Target, the ATPase AAA-type core domain-containing protein from Candidatus Pacearchaeota archaeon (possibly one domain of it): MKEYKRIYILGPQGSGKTLLAKRISKKLKISSFSLDDIYWKRKYTVKRGEAEKKKLLSKLLGKHKKWIIEGLSTSFVEGAVKQADLVIWLDLDHKLLSYRVIKRQLFGKGSLSGLRGLLNEIRDYKNKKGMYKKHRDLLKGNRKYIVLRSKRDVKKFLDELNNFTKTD
Starting binder, a 75-residue minibinder: QELTREELAKVFAKMEFDDPVELFSYMLKQGPGARKALLEVAKEIPEDMFREIFSDEDSKPLLAAILDMKKEAEQ

Folding the sequences together gives this model.
């Protein structure tokens, strides 16, 4: 029986990292944190420097024995990834990512002015370039990661977590 | 009557698709407001990227319709 206490979730824009983190948080009663809150000093306009990001993440890891962390960024996260007892890589189909990003930018909180850039990032990820390469390199040599490649894989993972919690 | 973007967002919040071809096909059928929103998206997406999105044979007629909409809007 596996009991997860420190879970790290990575994946591209539109992969559903935040939703998955919330679902796991509810099932395991573990707090979840978005790297976006560390990455940005002022959200989407002012970035934090590398040393400040590492310091804030280190404080977060020191403050909580259990955590779920999700994010896109890789430059400051090696410590969290090494401490995780499970790392989840959301590598979903590029058509699904494109649909989700278009819907979000058109009808959600995003704006259409950034849409081309987001779709180019998804294309690069499909072709194993850009952030895909950084995510792969981050996990090189890690034996505690799984890859979820479809909505079915995500559902199966969540169903298996229910089995762990139902032993009560 | 033309739906606002907020009203369209409520309609589309209930829809769950797996790719943008399904989204665009649905939008073309929903009337002037949805077609106007689709055109706004189409202006931000280069033609080569549309051709990648609509690469399946079944989606080619939809691609042609969207490209015609883009061309007419530019005139």
């Amino acid at each position: 029986m596996k009991e997860y206490k420190r879970i790290y979730i990575l994946g591209p824009q539109g992969s559903g990292k935040t939703l998955l983190a919330k679902r796991i948080s509810k099932k395991l009663k573990i707090s979840s944190f978005s790297l976006d809150d560390i990455y940005w000093k002022r959200k989407y306009t002012v970035k934090r420097g590398e040393a400040e990001k590492k310091k804030l993440l280190s404080k977060l890891l020191g403050k909580h024995k259990k955590w779920i962390i999700e994010g896109l960024s890789t430059s400051f996260v090696e410590g969290a990834v090494k401490q995780a007892d499970l790392v989840i890589w959301l590598d979903l189909d590029h058509k699904l990512l494109s649909y989700r990003v278009i819907k979000r930018q058109l009808f959600g909180k995003g704006s259409l002015s950034g849409l081309r850039g987001l779709l180019n990032e998804i294309r690069d990820y499909k072709n194993k370039k850009g952030m895909y390469k950084k995510h792969r390199d981050l996990l090189k040599g890690n034996r505690k990661y799984i890859v979820l490649r479809s909505k079915r894989d995500v559902k199966k993972f969540l169903d298996e977590l229910n089995n762990f919690t139902k032993t009560d | 009557q033309e739906l606002t973007r907020e009203e369209l967002a409520k309609v589309f919040a209930k829809m769950e698709f797996d790719d943008p071809v399904e989204l665009f096909s649905y939008m073309l059928k929903q009337g002037p407001g949805a077609r106007k929103a689709l055109l706004e998206v189409a202006k931000e997406i280069p033609e080569d990227m549309f051709r990648e999105i609509f690469s399946d044979e079944d989606s080619k007629p939809l691609l042609a319709a969207i490209l015609d909409m883009k061309k007419e809007a530019e005139q």

The binder sits on a helical surface of the target. Y99, I102, L106 and F107 form a hydrophobic patch there, continued by L112, L115 and L119. Basic residues surround it: K95, K103, R116, R123, K126 and K151. The starting binder lays L8, A9 and F12 on the target's F107, and P20, L23 and F24 around Y99 and I102. Its acidic residues pair with target bases: E16 and D18 with K151, D48 and E52 with R123, D56 with K95. The effects described here are likely, but they come from a structural model, as do the structures, and none has been measured.

Each variant below is compared with the parent, meaning the best design so far.

Variant 1: L8Y+E44Y+D48E

Binding-wise, the L8Y+E44Y+D48E variant is predicted to be severely impaired. In the parent, L8 (helix 1) packs on the target's F107, E44 (helix 3) lies against L112 and L115, and D48 (helix 4) forms a salt bridge with R123. With the mutations, the model finds no dependable placement for the binder, so the new side chains cannot be read individually. The bulk of two added tyrosines may be part of the problem. The parent stays as it is.

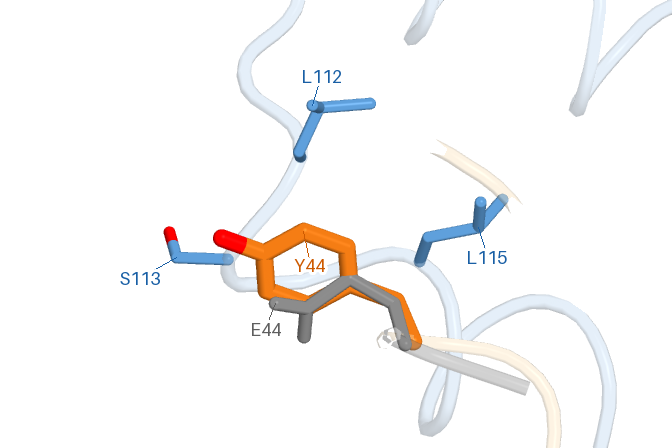
Close-up of E44Y near target residues L112, S113 and L115, with the old side chain in gray, the new one in orange and the target in blue. The close-ups each come from a single predicted structure, whose polar contacts are dashed; some don't hold up in repeat predictions, and the text doesn't count them.

Variant 2: F17Y+D18P+E40K

Grafting F17Y+D18P+E40K onto the parent is predicted to loosen its grip on the target drastically. F17 and D18 lie in the loop after helix 1. F17 packs on the target's Y99 and its backbone hydrogen-bonds there; Y17 keeps no steady contact. D18 pairs with K151 and makes a backbone hydrogen bond with L96; P18 only packs on Y99. K40 (helix 3) gains packing on L112. A likely reason for the loss is that proline has no charge to offer K151. The parent is retained.

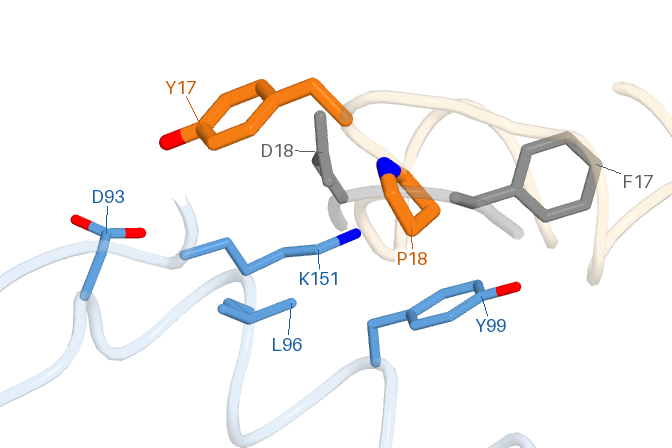
Close-up of D18P and F17Y near target residues D93, L96, Y99 and K151.

Variant 3: F12M+D19S+E52F

Predicted affinity for the F12M+D19S+E52F variant goes up. M12 (helix 1) keeps both contacts of F12, packing on the target's F107 and a backbone hydrogen bond to K103. S19, in the loop, only grazes K95 and Y99, where D19 packs on K95. At position 52 (helix 4), a salt bridge with R123 gives way to phenylalanine packing on H94, R123 and K126. That broader contact plausibly helps, though the three mutations are not separated. All three carry forward into the new parent.

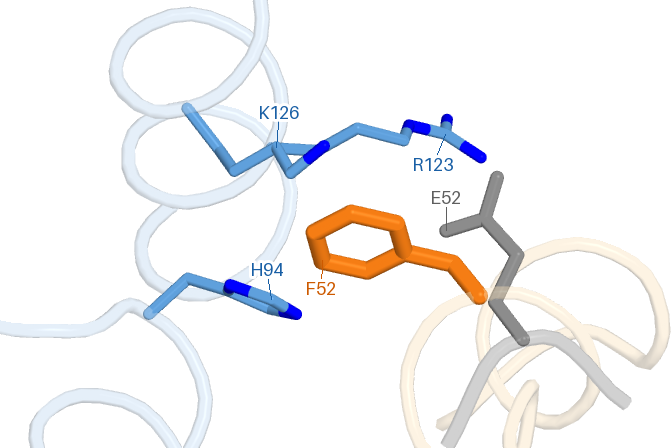
Close-up of E52F near target residues H94, R123 and K126.

Variant 4: L8I+E16V+P20F

Binding-wise, the L8I+E16V+P20F variant is predicted to be severely impaired. In the parent, L8 packs on the target's F107, E16 (loop) pairs with K151, and P20, at the start of helix 2, touches K95, S98, Y99 and I102. The variant has no reliable modelled pose, so its contacts cannot be compared. Valine cannot replace the charge of E16, which may contribute. None of the mutations is kept.

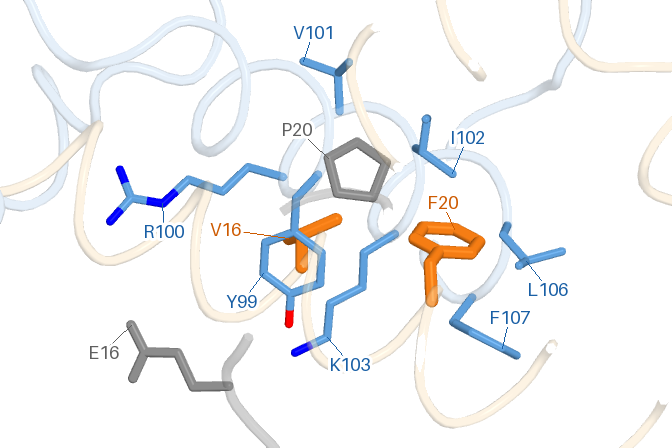
Close-up of P20F and E16V, laid onto the earlier design's pose, near target residues Y99, R100, V101, I102, K103, L106 and F107.

Variant 5: M12Q+L38V+M49L

Grafting M12Q+L38V+M49L onto the parent is predicted to leave its grip on the target about the same. Q12 retains the backbone hydrogen bond to the target's K103 and the packing on F107. L49 (helix 4) holds the same neighbors as M49: L119, N120 and R123. Position 38 (helix 3) is nearly idle either way. Elsewhere, the binder's R5 gives up a hydrogen bond to the backbone of L106 and moves near K109, a like charge. The largely preserved contacts fit the small net change. The parent stands.

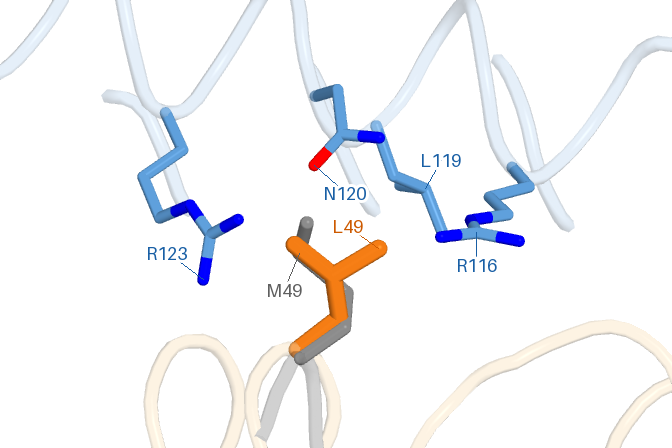
Close-up of M49L near target residues R116, L119, N120 and R123.

Variant 6: L23M+E44H

Predicted affinity for the L23M+E44H variant goes up. L23 (helix 2) packs on the target's Y99 and I102; M23 also reaches K103 and F107. E44 touches L112 in the parent, and H44 covers both L112 and L115. M27 loses its packing on L106 while A37 gains some there. The likely benefit is wider contact with the hydrophobic patch, but the two mutations are not tested apart. Both join the parent, alongside M12, S19 and F52.

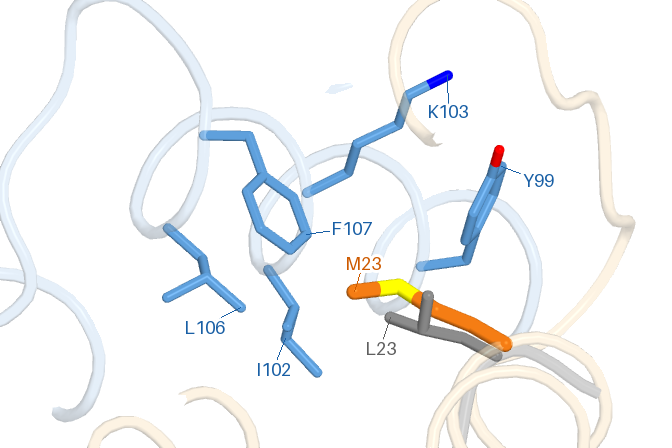
Close-up of L23M near target residues Y99, I102, K103, L106 and F107.

Variant 7: M49Q+S55D

Binding-wise, the M49Q+S55D variant is predicted to be about unchanged. M49 packs on the target's L119, N120 and R123; Q49 keeps L119 and hydrogen-bonds to N120, but no longer packs on R123. D55, in the loop after helix 4, gains a salt bridge with K95, where S55 has no steady contact. The gains and losses may roughly cancel. The parent is not replaced.

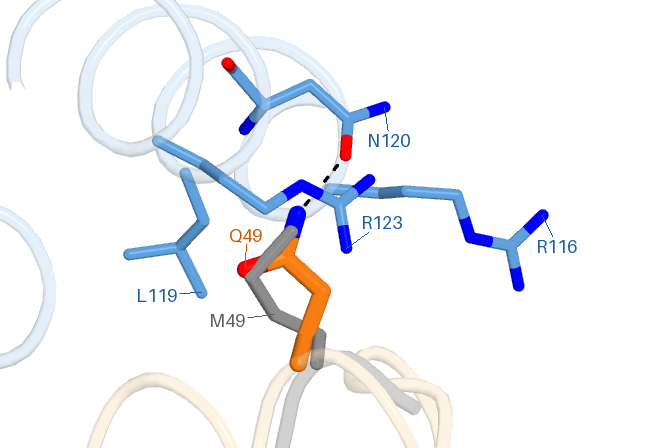
Close-up of M49Q near target residues R116, L119, N120 and R123.

Variant 8: R5M+D48W

Grafting R5M+D48W onto the parent is predicted to loosen its grip on the target. R5 (helix 1) hydrogen-bonds to the backbone of the target's L106; M5 packs on F107 instead. D48 pairs with R123, whereas W48 packs against it. Tryptophan offers surface but no negative charge, a plausible cost beside an arginine, though R5M may share the blame. The parent remains.

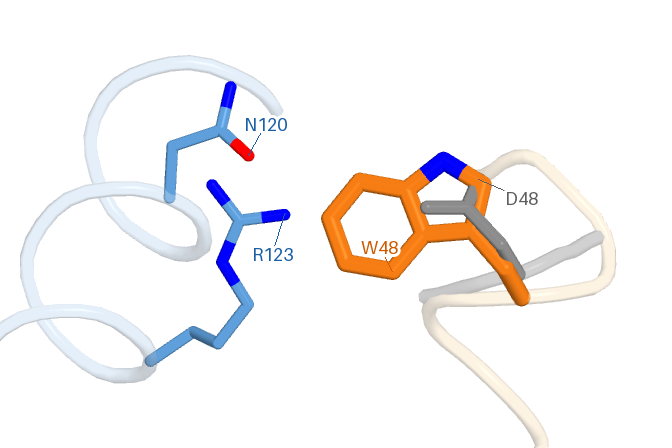
Close-up of D48W near target residues N120 and R123.

Variant 9: L8F+D48E

Predicted affinity for the L8F+D48E variant goes down sharply. F8 still packs on the target's F107, as L8 does. E48 keeps the negative charge but only grazes R123, so the salt bridge of D48 is gone. The backbone hydrogen bond to K103 shifts from M12 to A13, and E16 now pairs with K103. The lost R123 pairing may matter, but the contacts do not fully explain so large a drop. The parent is unchanged.

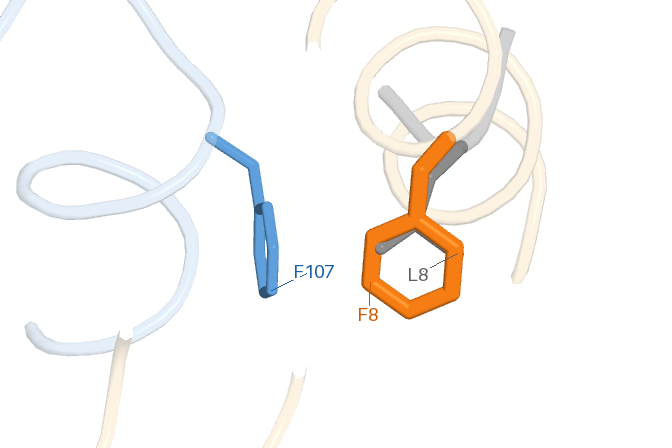
Close-up of L8F near target residue F107.

Variant 10: P20I+D48G

Binding-wise, the P20I+D48G variant is predicted to be severely impaired. I20 still packs on the target's Y99 and I102 but loses K95 and S98, which P20 touches. G48 has no side chain to pair with R123 and makes no steady contact. D18's backbone hydrogen bond with L96 also disappears. The missing charge at position 48 is one likely contributor. Neither mutation is adopted.

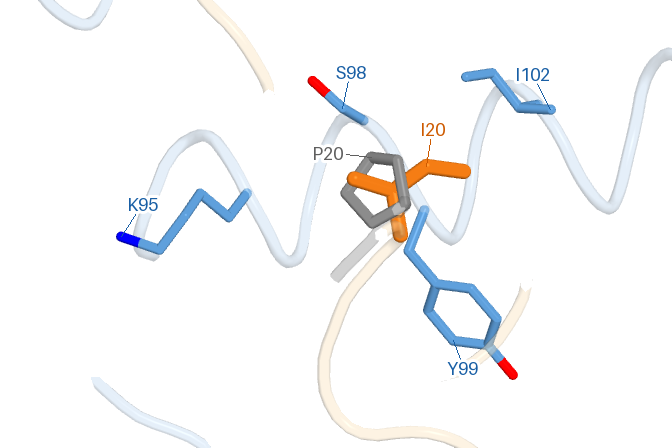
Close-up of P20I near target residues K95, S98, Y99 and I102.

Variant 11: A9H+P46T+F52D

Grafting A9H+P46T+F52D onto the parent is predicted to loosen its grip on the target drastically. H9 still packs on the target's F107, and T46 (loop before helix 4) on R116, like the residues they replace. F52 packs on H94, R123 and K126; D52 instead pairs with K126 and makes a backbone hydrogen bond to H94. Backbone hydrogen bonds from M15 to Y99 and between D18 and L96 are lost. Aspartate's smaller, polar side chain probably cannot replace the phenylalanine's packing. The parent holds.

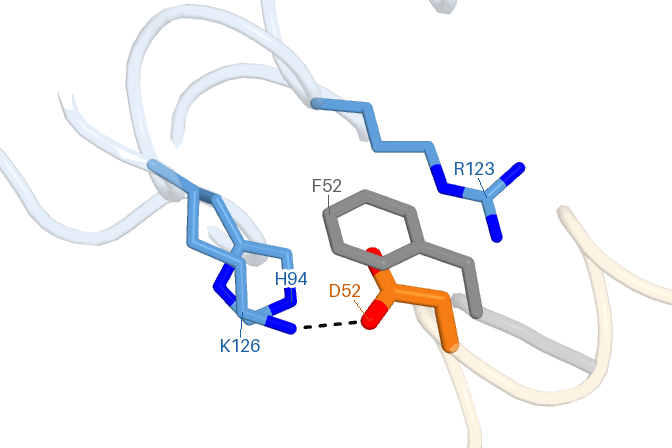
Close-up of F52D near target residues H94, R123 and K126.

Variant 12: F24Q+M27E+E40R

Predicted affinity for the F24Q+M27E+E40R variant goes down sharply. In helix 2 of the parent, F24 packs on the target's I102 and M27 on F107; E40 only brushes L112. The model yields no trustworthy pose for the variant. Polar glutamine and charged glutamate are poor matches for a hydrophobic patch, which likely contributes. The parent is kept.

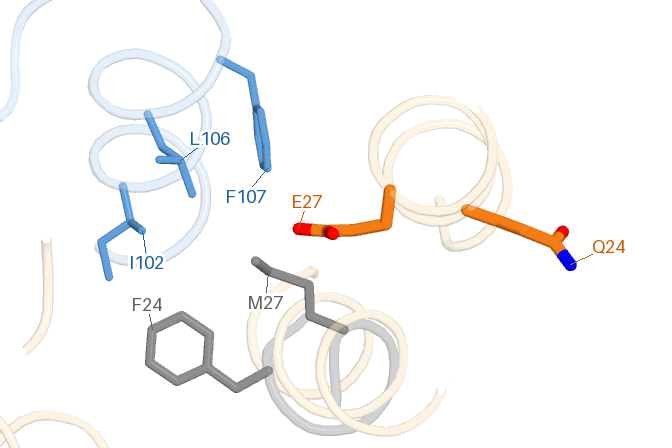
Close-up of M27E and F24Q, laid onto the earlier design's pose, near target residues I102, L106 and F107.

Variant 13: S19I+P46T+D48E

Binding-wise, the S19I+P46T+D48E variant is predicted to be severely impaired. I19 packs on the target's K95, which S19 only grazes. T46 and E48 barely reach R116 and R123, so P46's packing and D48's salt bridge are both lost. P20 and F24 also let go of I102. The weakened contact with both arginines may outweigh the gain at K95. The mutations are dropped.

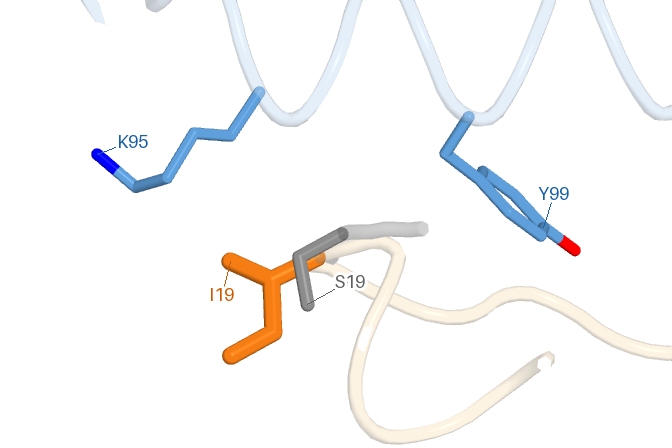
Close-up of S19I near target residues K95 and Y99.

Variant 14: F52V+D48Y

Grafting F52V+D48Y onto the parent is predicted to loosen its grip on the target drastically. Y48 hydrogen-bonds to the target's N120 and R123 in place of D48's salt bridge. V52 makes no steady contact, abandoning H94, R123 and K126. Valine is smaller than phenylalanine and probably covers too little here. The parent persists.

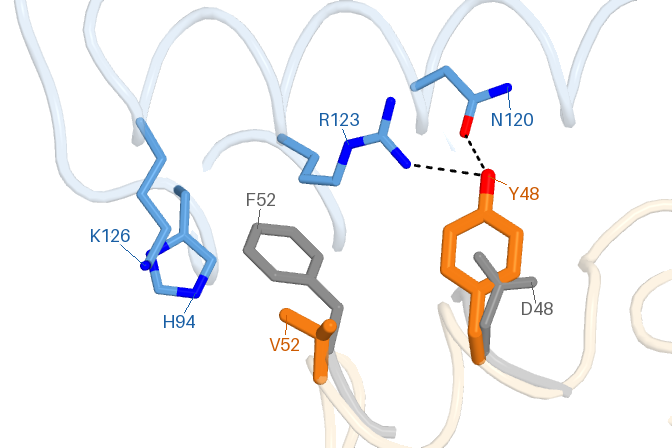
Close-up of F52V and D48Y near target residues H94, N120, R123 and K126.

Variant 15: S19Y+P20F

Predicted affinity for the S19Y+P20F variant goes down sharply. S19 only grazes the target's K95 and Y99, while its neighbor P20 packs on K95, S98, Y99 and I102. The variant has no dependable modelled pose. Two bulky aromatics side by side may crowd this turn, but the contacts cannot confirm it. The parent is again retained.

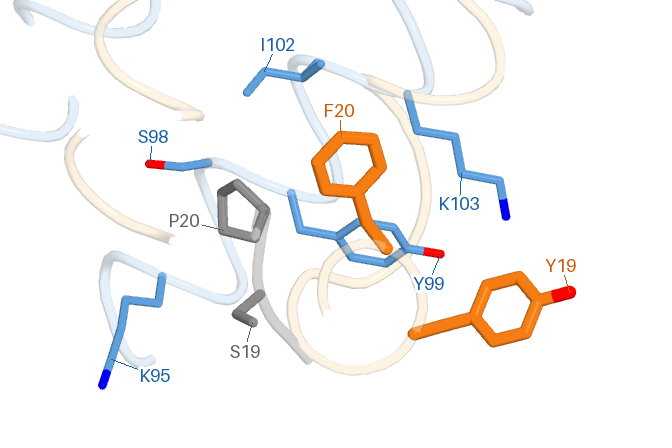
Close-up of P20F and S19Y, laid onto the earlier design's pose, near target residues K95, S98, Y99, I102 and K103.

The best design overall is the parent from variant 6, carrying F12M+D19S+E52F+L23M+E44H. Its predicted affinity is far above that of the starting binder.
Final binder: QELTREELAKVMAKMEFDSPVEMFSYMLKQGPGARKALLEVAKHIPEDMFRFIFSDEDSKPLLAAILDMKKEAEQ

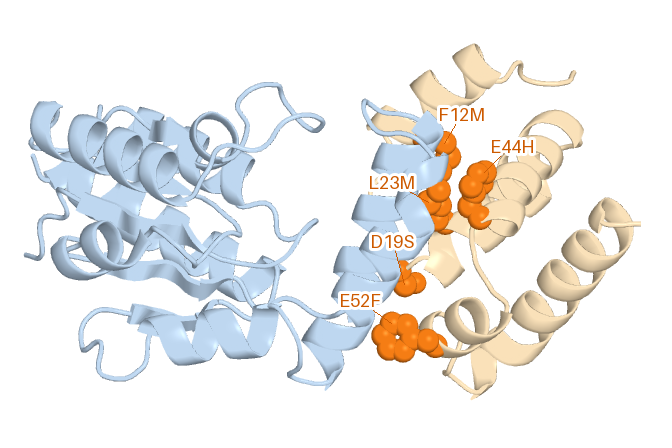
The whole final complex, target in pale blue and binder in pale orange, with the side chains that differ from the start as orange spheres.

What this target wants from a binder

The predictions favor hydrophobic side chains over the target's Y99, I102, L106 and F107. Methionine at 12 and 23 and phenylalanine at 24 serve this patch, and polar or charged replacements at 24 and 27 coincide with a collapse. Position 12 also tolerates glutamine. L8 and P20 are best left alone: every replacement tried there fares far worse, though always with companion mutations.

Near the basic residues, D48 is the favored partner for R123. Glutamate, tryptophan, glycine and tyrosine all accompany losses, again never alone. D18 and F17 in the loop hold K151, L96 and Y99, and changing them together is costly. At 52, a large aromatic over H94, R123 and K126 looks better than glutamate, aspartate or valine. Histidine at 44 suits L112 and L115, while position 49 accepts methionine, leucine or glutamine.

What to avoid, on these predictions, is polarity facing the hydrophobic patch, bulk at 19 and 20, and the loss of the acid facing R123.